Client: This site on fructokinase from Bermanella mixes greasy strand residues, such as phenylalanine, leucine and methionine, with largely polar loops. How can a minibinder cover the first without burying the second unpartnered?

The target sequence: MQEQANYNEKRQFVRKTLYTQVTLFEQNSMTCLGLMADYSEGGLMLSSYQPLEIEKEYDVLMMDLPNNIGRKRIGHIKIKSVWCKQISNTQYGVGFMLISSDKSAQSMFASYDAEYYALLKKHPNESTDKFT

The starting binder: NIEEFVKAANRALSRFEKLKKIASPEQREKLDLMEKAKPKLKKYYTEVVEDPEKLNPSLSKKERAQLKSQKMNLAIISLDFIELMVEILEDEQ

Predicted complex (target, then binder):
Amino acid sequence: MQEQANYNEKRQFVRKTLYTQVTLFEQNSMTCLGLMADYSEGGLMLSSYQPLEIEKEYDVLMMDLPNNIGRKRIGHIKIKSVWCKQISNTQYGVGFMLISSDKSAQSMFASYDAEYYALLKKHPNESTDKFT
Amino acid sequence: NIEEFVKAANRALSRFEKLKKIASPEQREKLDLMEKAKPKLKKYYTEVVEDPEKLNPSLSKKERAQLKSQKMNLAIISLDFIELMVEILEDEQ
Repeated sequence: MQEQANYNEKRQFVRKTLYTQVTLFEQNSMTCLGLMADYSEGGLMLSSYQPLEIEKEYDVLMMDLPNNIGRKRIGHIKIKSVWCKQISNTQYGVGFMLISSDKSAQSMFASYDAEYYALLKKHPNESTDKFT
Repeated sequence: NIEEFVKAANRALSRFEKLKKIASPEQREKLDLMEKAKPKLKKYYTEVVEDPEKLNPSLSKKERAQLKSQKMNLAIISLDFIELMVEILEDEQ
């Protein structure tokens, strides 16, 4: 317990928002765990309709939902729940540590990184976009 | 729209049944995932449309609308997964 808390305290990874809808399924049951709200190199946060047990490991399928070009992807990750907090009457935030990812999931995260940094450059000042 | 959802679900499930008949041994893991997803799709759809409103009297009108929307989102997500897997398996054929 203390070692995991110390590990989490030492992590200084940037948490990044997503501009693509990413859904997580528990692989053994195909239960939808929720939507990924943000991620970092070492973890991710999920918005869930149900509370999840903490300190539980999940084998997970990640799915991008279709955009207008219809390019959906599937990646596999292993994650462990670290905290769970109710954020509204109907939603829970759940924080996870990322244990491992396959090549497809790594490629998906890389594309989310590229999108995040590209949009950060376009919107350093959102008021500029509103002159039109 | 419920009617378009049902049409899409029936098309996807029909394609899935065809794939089960012709799938290679290497595709079995993906087929097993789809077999697990199928009852989830049915469950969520039933909760949206065939479940007589399980009205919890303590829930507000807004809270009940949110719950119904949540279940519909889960049904759509389950269908999206099945459609994606069908496309992947068909491309592997």

Consultant: Its second and third helices lie against the site, and each mutant of the running best probes that fit. All the structures and binding effects here are computed, not measured.

Client: Take L33K+L84Y. Binder Leu33 rests on target Met30 and Leu61, and binder Leu84 on target Met63, Lys72 and Ile74. Does the change raise binding?

Consultant: It doesn't; predicted binding drops sharply, and no reliable pose emerges. A charge among greasy neighbours or a bulky ring in a leucine's space could each be responsible.

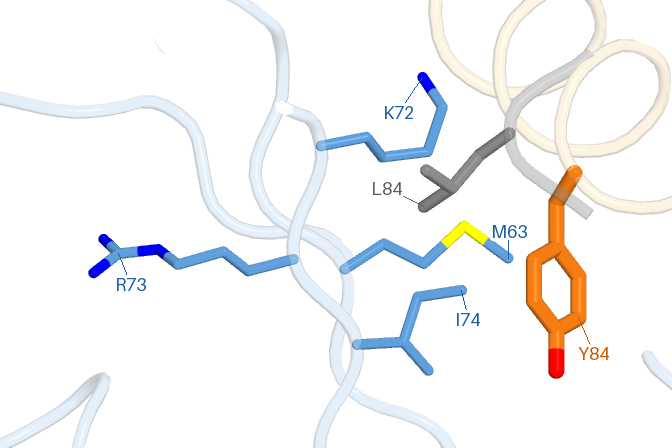
L84Y near target Met63, Lys72 and Ile74, with the old side chain gray, the new one orange and target residues blue. Throughout, dashed lines are the polar contacts of just the one model drawn; the text follows the consensus of the predictions, so the two can differ.

Client: What's the outcome of S24T+L33K+L84Y? It changes the same leucines plus binder Ser24, a loop residue with no lasting target contact.

Consultant: A large predicted reduction, again without a dependable pose. A conservative change away from the interface apparently cannot offset the other two.

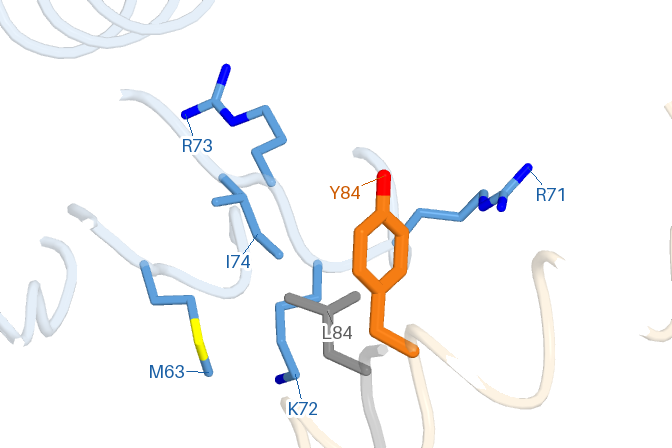
L84Y beside target Met63, Arg71, Lys72 and Ile74.

Client: Binder Leu74 lies against target Cys32 and Tyr49. Would L74P+L84M, which also alters the leucine beside target Met63, Lys72 and Ile74, hold more firmly?

Consultant: No, far less firmly in the model, which cannot place the binder with confidence. Proline lacks the backbone NH a helix needs and probably distorts the third helix, so we learn little about the methionine.

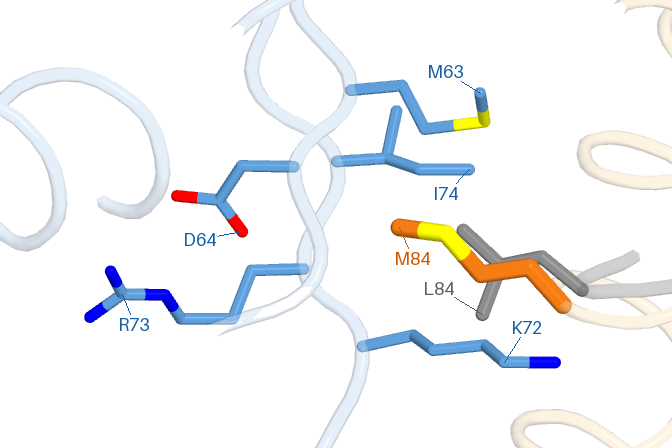
L84M among target Met63, Lys72 and Ile74.

Client: Binder Lys36 touches target Asn28 and Met30, hydrogen-bonding to the Asn28 backbone, while binder Gln70 meets target Tyr49. Is K36P+Q70G beneficial, detrimental or neutral?

Consultant: Strongly detrimental, by prediction, with no credible pose. Proline cannot donate that hydrogen bond, glycine has no side chain to pack, and both tend to destabilize helices.

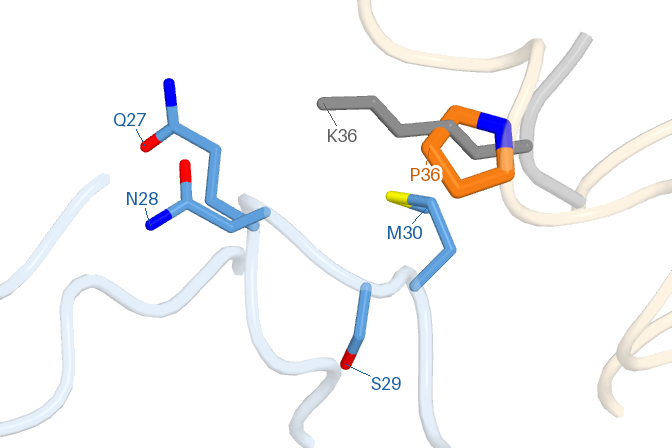
K36P by the target loop from Gln27 to Met30.

Client: Say whether L74F+M85A raises binding. Binder Leu74 sits on target Cys32 and Tyr49, and binder Met85 only grazes target Ile74.

Consultant: It doesn't; expected binding is far lower, and the pose is uncertain. The rigid ring may not fit where leucine does, although trimming the methionine could also cost support.

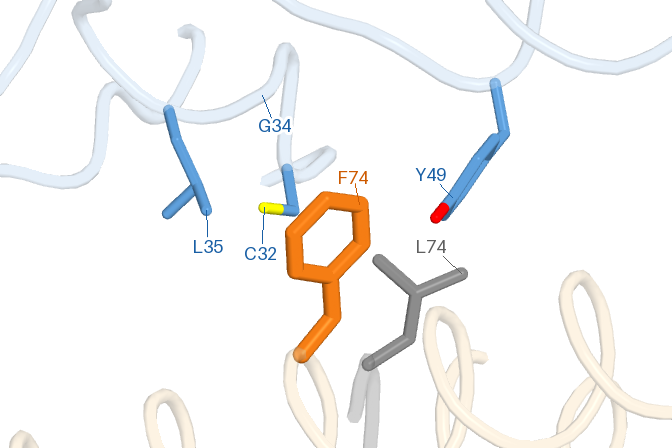
L74F near target Cys32, Leu35 and Tyr49.

Client: What comes of Q70I+L74M+F81Q? The first two binder positions contact target Tyr49, with Leu74 also on target Cys32. Binder Phe81 nestles among target Phe25, Met30, Leu61, Met63 and Ile74.

Consultant: A steep predicted reduction, and no trustworthy pose. I suspect the polar glutamine, which poorly replaces an aromatic ring in so greasy a hollow, but the three mutations aren't separated.

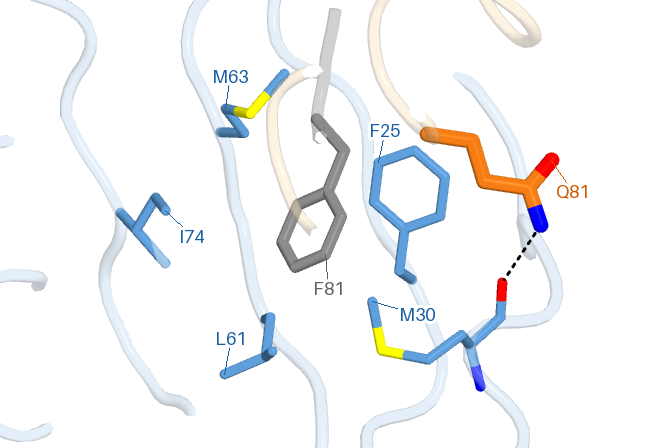
F81Q amid target Phe25, Met30, Leu61, Met63 and Ile74.

Client: With Q70M+L74V+F81Y at those same contacts, would the binder grip more firmly?

Consultant: No, the predicted grip is much weaker, though there is a pose to read. Binder Met70 touches target Tyr49 and Gln91, but the shorter Val74 loses target Tyr49, and Tyr81 loses target Phe25. The hydrogen bond from binder Asn73 to target Tyr49 disappears, as do contacts from binder Leu33 and Leu84 to target Met30 and Met63, respectively.

Binder Tyr44 gains a hydrogen bond to the target Cys32 backbone, and binder Glu63 reaches target Asn89. Those gains seemingly cannot repay the lost packing.

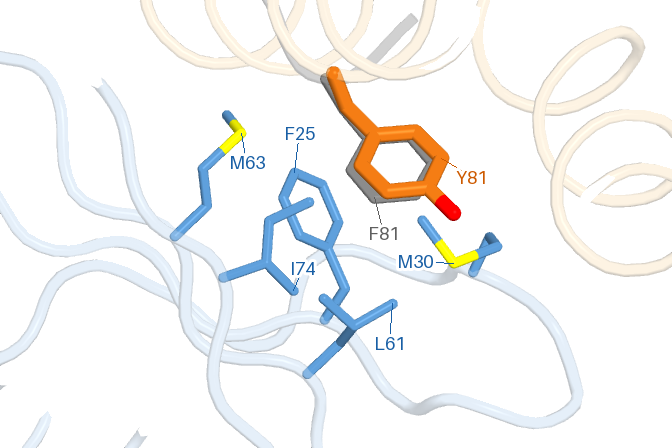
F81Y with target Phe25, Met30, Leu61, Met63 and Ile74.

Client: Choose a label for E29P+K36R+L74M. Binder Glu29 brushes target Gln27, binder Lys36 bonds to the target Asn28 backbone, and binder Leu74 spans target Cys32 and Tyr49.

Consultant: Detrimental, with a large computed loss. Binder Arg36 bonds to the backbones of both target Gln27 and Asn28, but Pro29 makes no stable contact and Met74 lets go of target Cys32. Elsewhere, binder Glu63 meets target Asn89 and binder Asp80 leaves target Leu65. Poorer packing or a proline-strained helix may outweigh the added hydrogen bond.

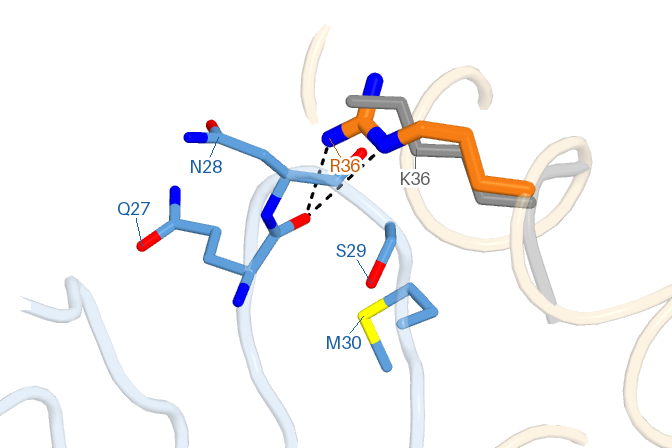
K36R alongside target Gln27, Asn28, Ser29 and Met30.

Client: Binder Lys71 has no regular partner on the target, and binder Asn73 hydrogen-bonds to target Tyr49. Does K71H+N73H raise binding?

Consultant: It does, according to the prediction, and this mutant becomes the running best. Binder His73 keeps the hydrogen bond, while His71 stays out of steady contact. An imidazole may suit a tyrosine by offering both a polar partner and a flat face, but the largely unchanged contacts don't explain the gain or assign it to either mutation.

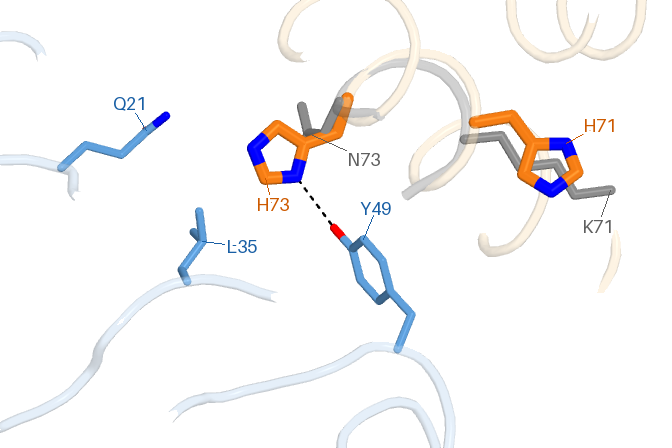
N73H and K71H, with target Gln21, Leu35 and Tyr49.

Client: With both histidines in place, what's the outcome of Q66E+L84Y? Binder Gln66 touches target Thr90, and binder Leu84 still covers target Met63, Lys72 and Ile74.

Consultant: A large reduction in modelled binding. Binder Glu66 only skims target Thr90. Binder Tyr84 hydrogen-bonds to the target Lys72 backbone and keeps target Ile74, but loses target Met63. Trading nonpolar packing for a polar bond may be a poor bargain here.

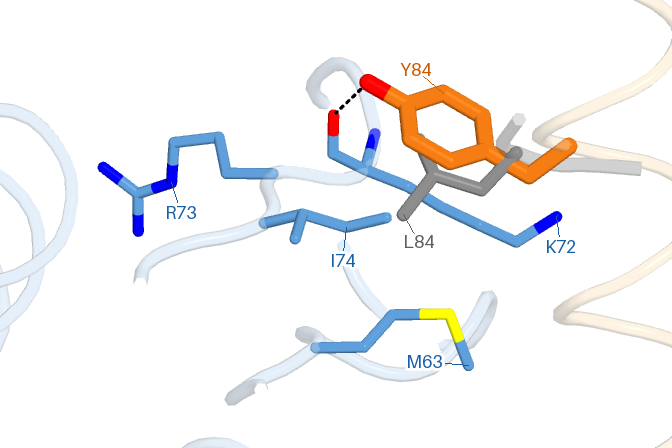
L84Y next to target Met63, Lys72, Arg73 and Ile74.

Client: Would N10D+L33K+V49I hold on more firmly? Binder Asn10 and Val49 make no persistent target contact, while binder Leu33 lies on target Met30 and Leu61.

Consultant: No, much less firmly by prediction, with no convincing pose. Only the lysine replaces an interface residue, which strengthens the suspicion that charge is unwelcome there, though the others might disturb the fold.

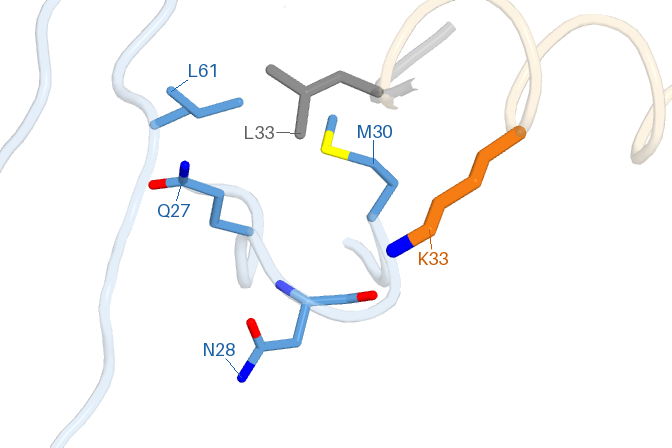
L33K laid onto the earlier design's pose, near target Gln27, Asn28, Met30 and Leu61.

Client: How would you label L33K+L84Y on the histidine-bearing binder, where the leucines still touch the same target residues?

Consultant: Heavily detrimental in the model, which finds no secure placement. Whatever the histidines contribute, it appears too little to make up for replacing both leucines.

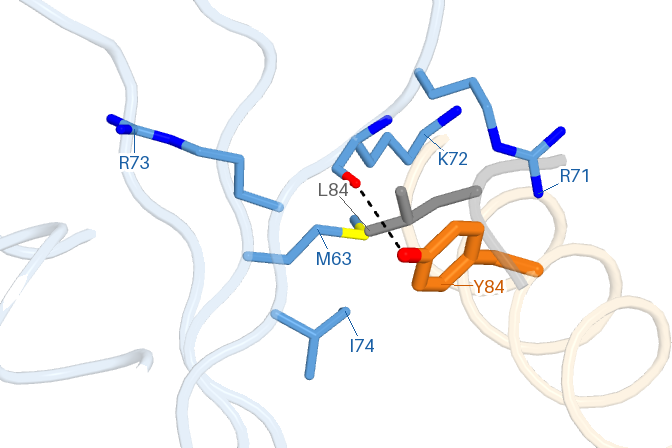
L84Y close to target Met63, Arg71, Lys72 and Ile74.

Client: Say whether I2P+L33K+I77L raises binding. Binder Ile2 has no steady target contact, Leu33 meets target Met30 and Leu61, and Ile77 sits on target Thr23, Phe25 and Cys32.

Consultant: It doesn't; predicted binding falls a long way, and the pose is unresolved. Every mutant containing L33K has fared this way, so the lysine is the likeliest cause and the other mutations are hard to judge.

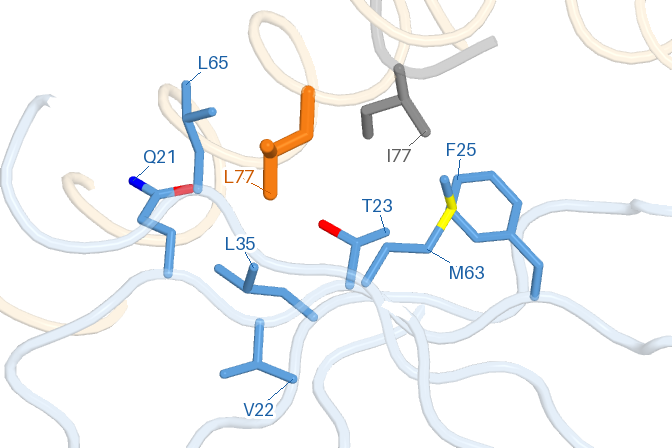
I77L near target Thr23, Phe25 and Leu35.

Client: What results from K40Q+D80S+F81R? Binder Lys40 hydrogen-bonds to target Thr31, Asp80 lightly touches target Met63 and Leu65, and Phe81 fills the greasy hollow.

Consultant: A major predicted reduction, without a believable pose. Burying arginine's charge among nonpolar side chains is probably costly, and the shorter glutamine may not reach target Thr31.

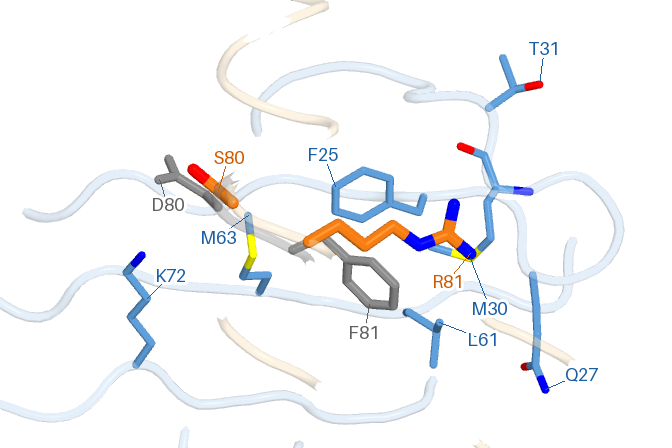
F81R and D80S laid onto the earlier design's pose, with target Phe25, Met30, Leu61 and Met63.

Client: Would V48A+Q66E+I77L give a firmer hold? Binder Val48 makes no consistent target contact, Gln66 touches target Thr90, and Ile77 rests on target Thr23, Phe25 and Cys32.

Consultant: Yes, a firmer one is predicted, and all three mutations join the running best. Binder Ala48 remains out of contact and Glu66 keeps target Thr90. Binder Leu77 retains target Thr23 and Cys32 while exchanging Phe25 for Leu35. Target Met30 loses binder Leu33 but gains binder Ala37 and Lys40, the latter also reaching target Ser29.

Leucine branches farther from the backbone than isoleucine and favors helices, which may improve the seating, though no mutation is isolated. Since Q66E is tolerated here, L84Y looks the likelier problem in their earlier pairing.

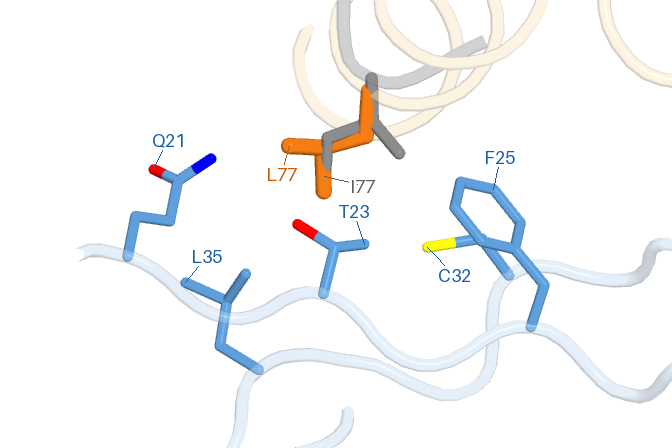
I77L among target Thr23, Phe25, Cys32 and Leu35.

Client: Binder Leu77 now contacts target Thr23, Cys32 and Leu35, and binder Met85 leans on target Ile74. Is L77F+M85S beneficial, detrimental or neutral?

Consultant: Detrimental, by a wide computed margin. The pose shifts, neither new side chain holds a steady contact, and binder Glu66 leaves target Thr90. Phenylalanine may be too bulky for that seat, while serine gives up a nonpolar contact.

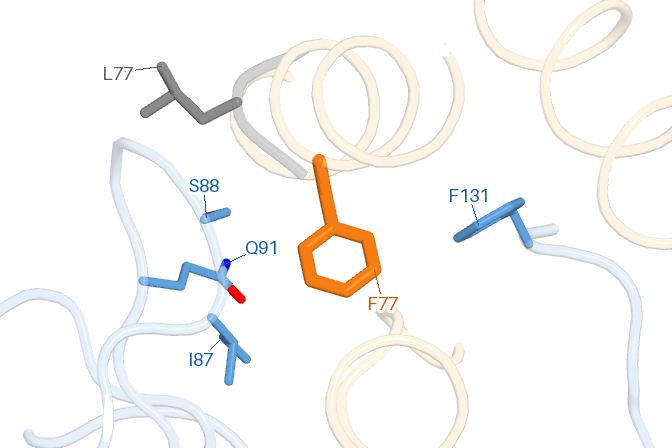
L77F with the old binder laid onto the new pose, near target Ile87, Ser88, Gln91 and Phe131.

Client: Which design comes out best overall?

Consultant: The one carrying V48A+Q66E+K71H+N73H+I77L. Its interface is confidently modelled, and its predicted binding is far better than the starting binder's.

Its sequence: NIEEFVKAANRALSRFEKLKKIASPEQREKLDLMEKAKPKLKKYYTEAVEDPEKLNPSLSKKERAELKSQHMHLAILSLDFIELMVEILEDEQ

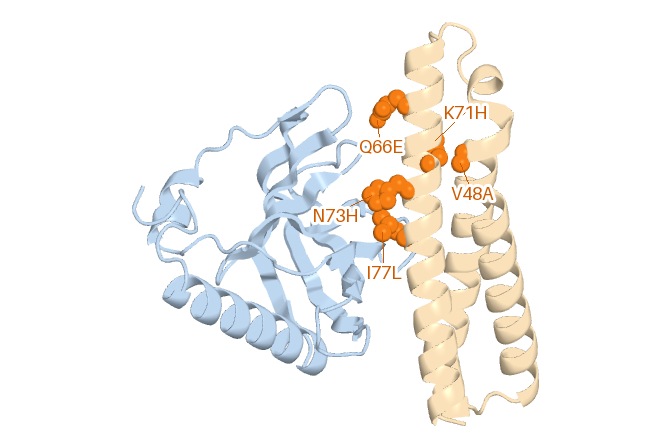
The final complex, with the target pale blue, the binder pale orange and the side chains that differ from the start as orange spheres.

Client: So what does this target want from a binder?

Consultant: The predictions favor a closely fitted nonpolar centre. Binder Phe81 fills the hollow formed by target Phe25, Met30, Leu61, Met63 and Ile74, flanked by binder Leu33, Leu84 and Met85. Binder Leu74 and Leu77 suit the surface around target Cys32.

At the rim, they favor hydrogen-bonding side chains: binder Lys36 to the target Asn28 backbone, Lys40 to target Thr31, Tyr44 to the target Cys32 backbone, and His73 to target Tyr49, against which it also packs.

Because the mutations come in groups, the warnings are inferences. The predictions argue against charged or polar groups at binder positions 33 and 81, bulky rings at 74, 77 and 84, prolines within the contacting helices, and giving up nonpolar packing for an extra hydrogen bond.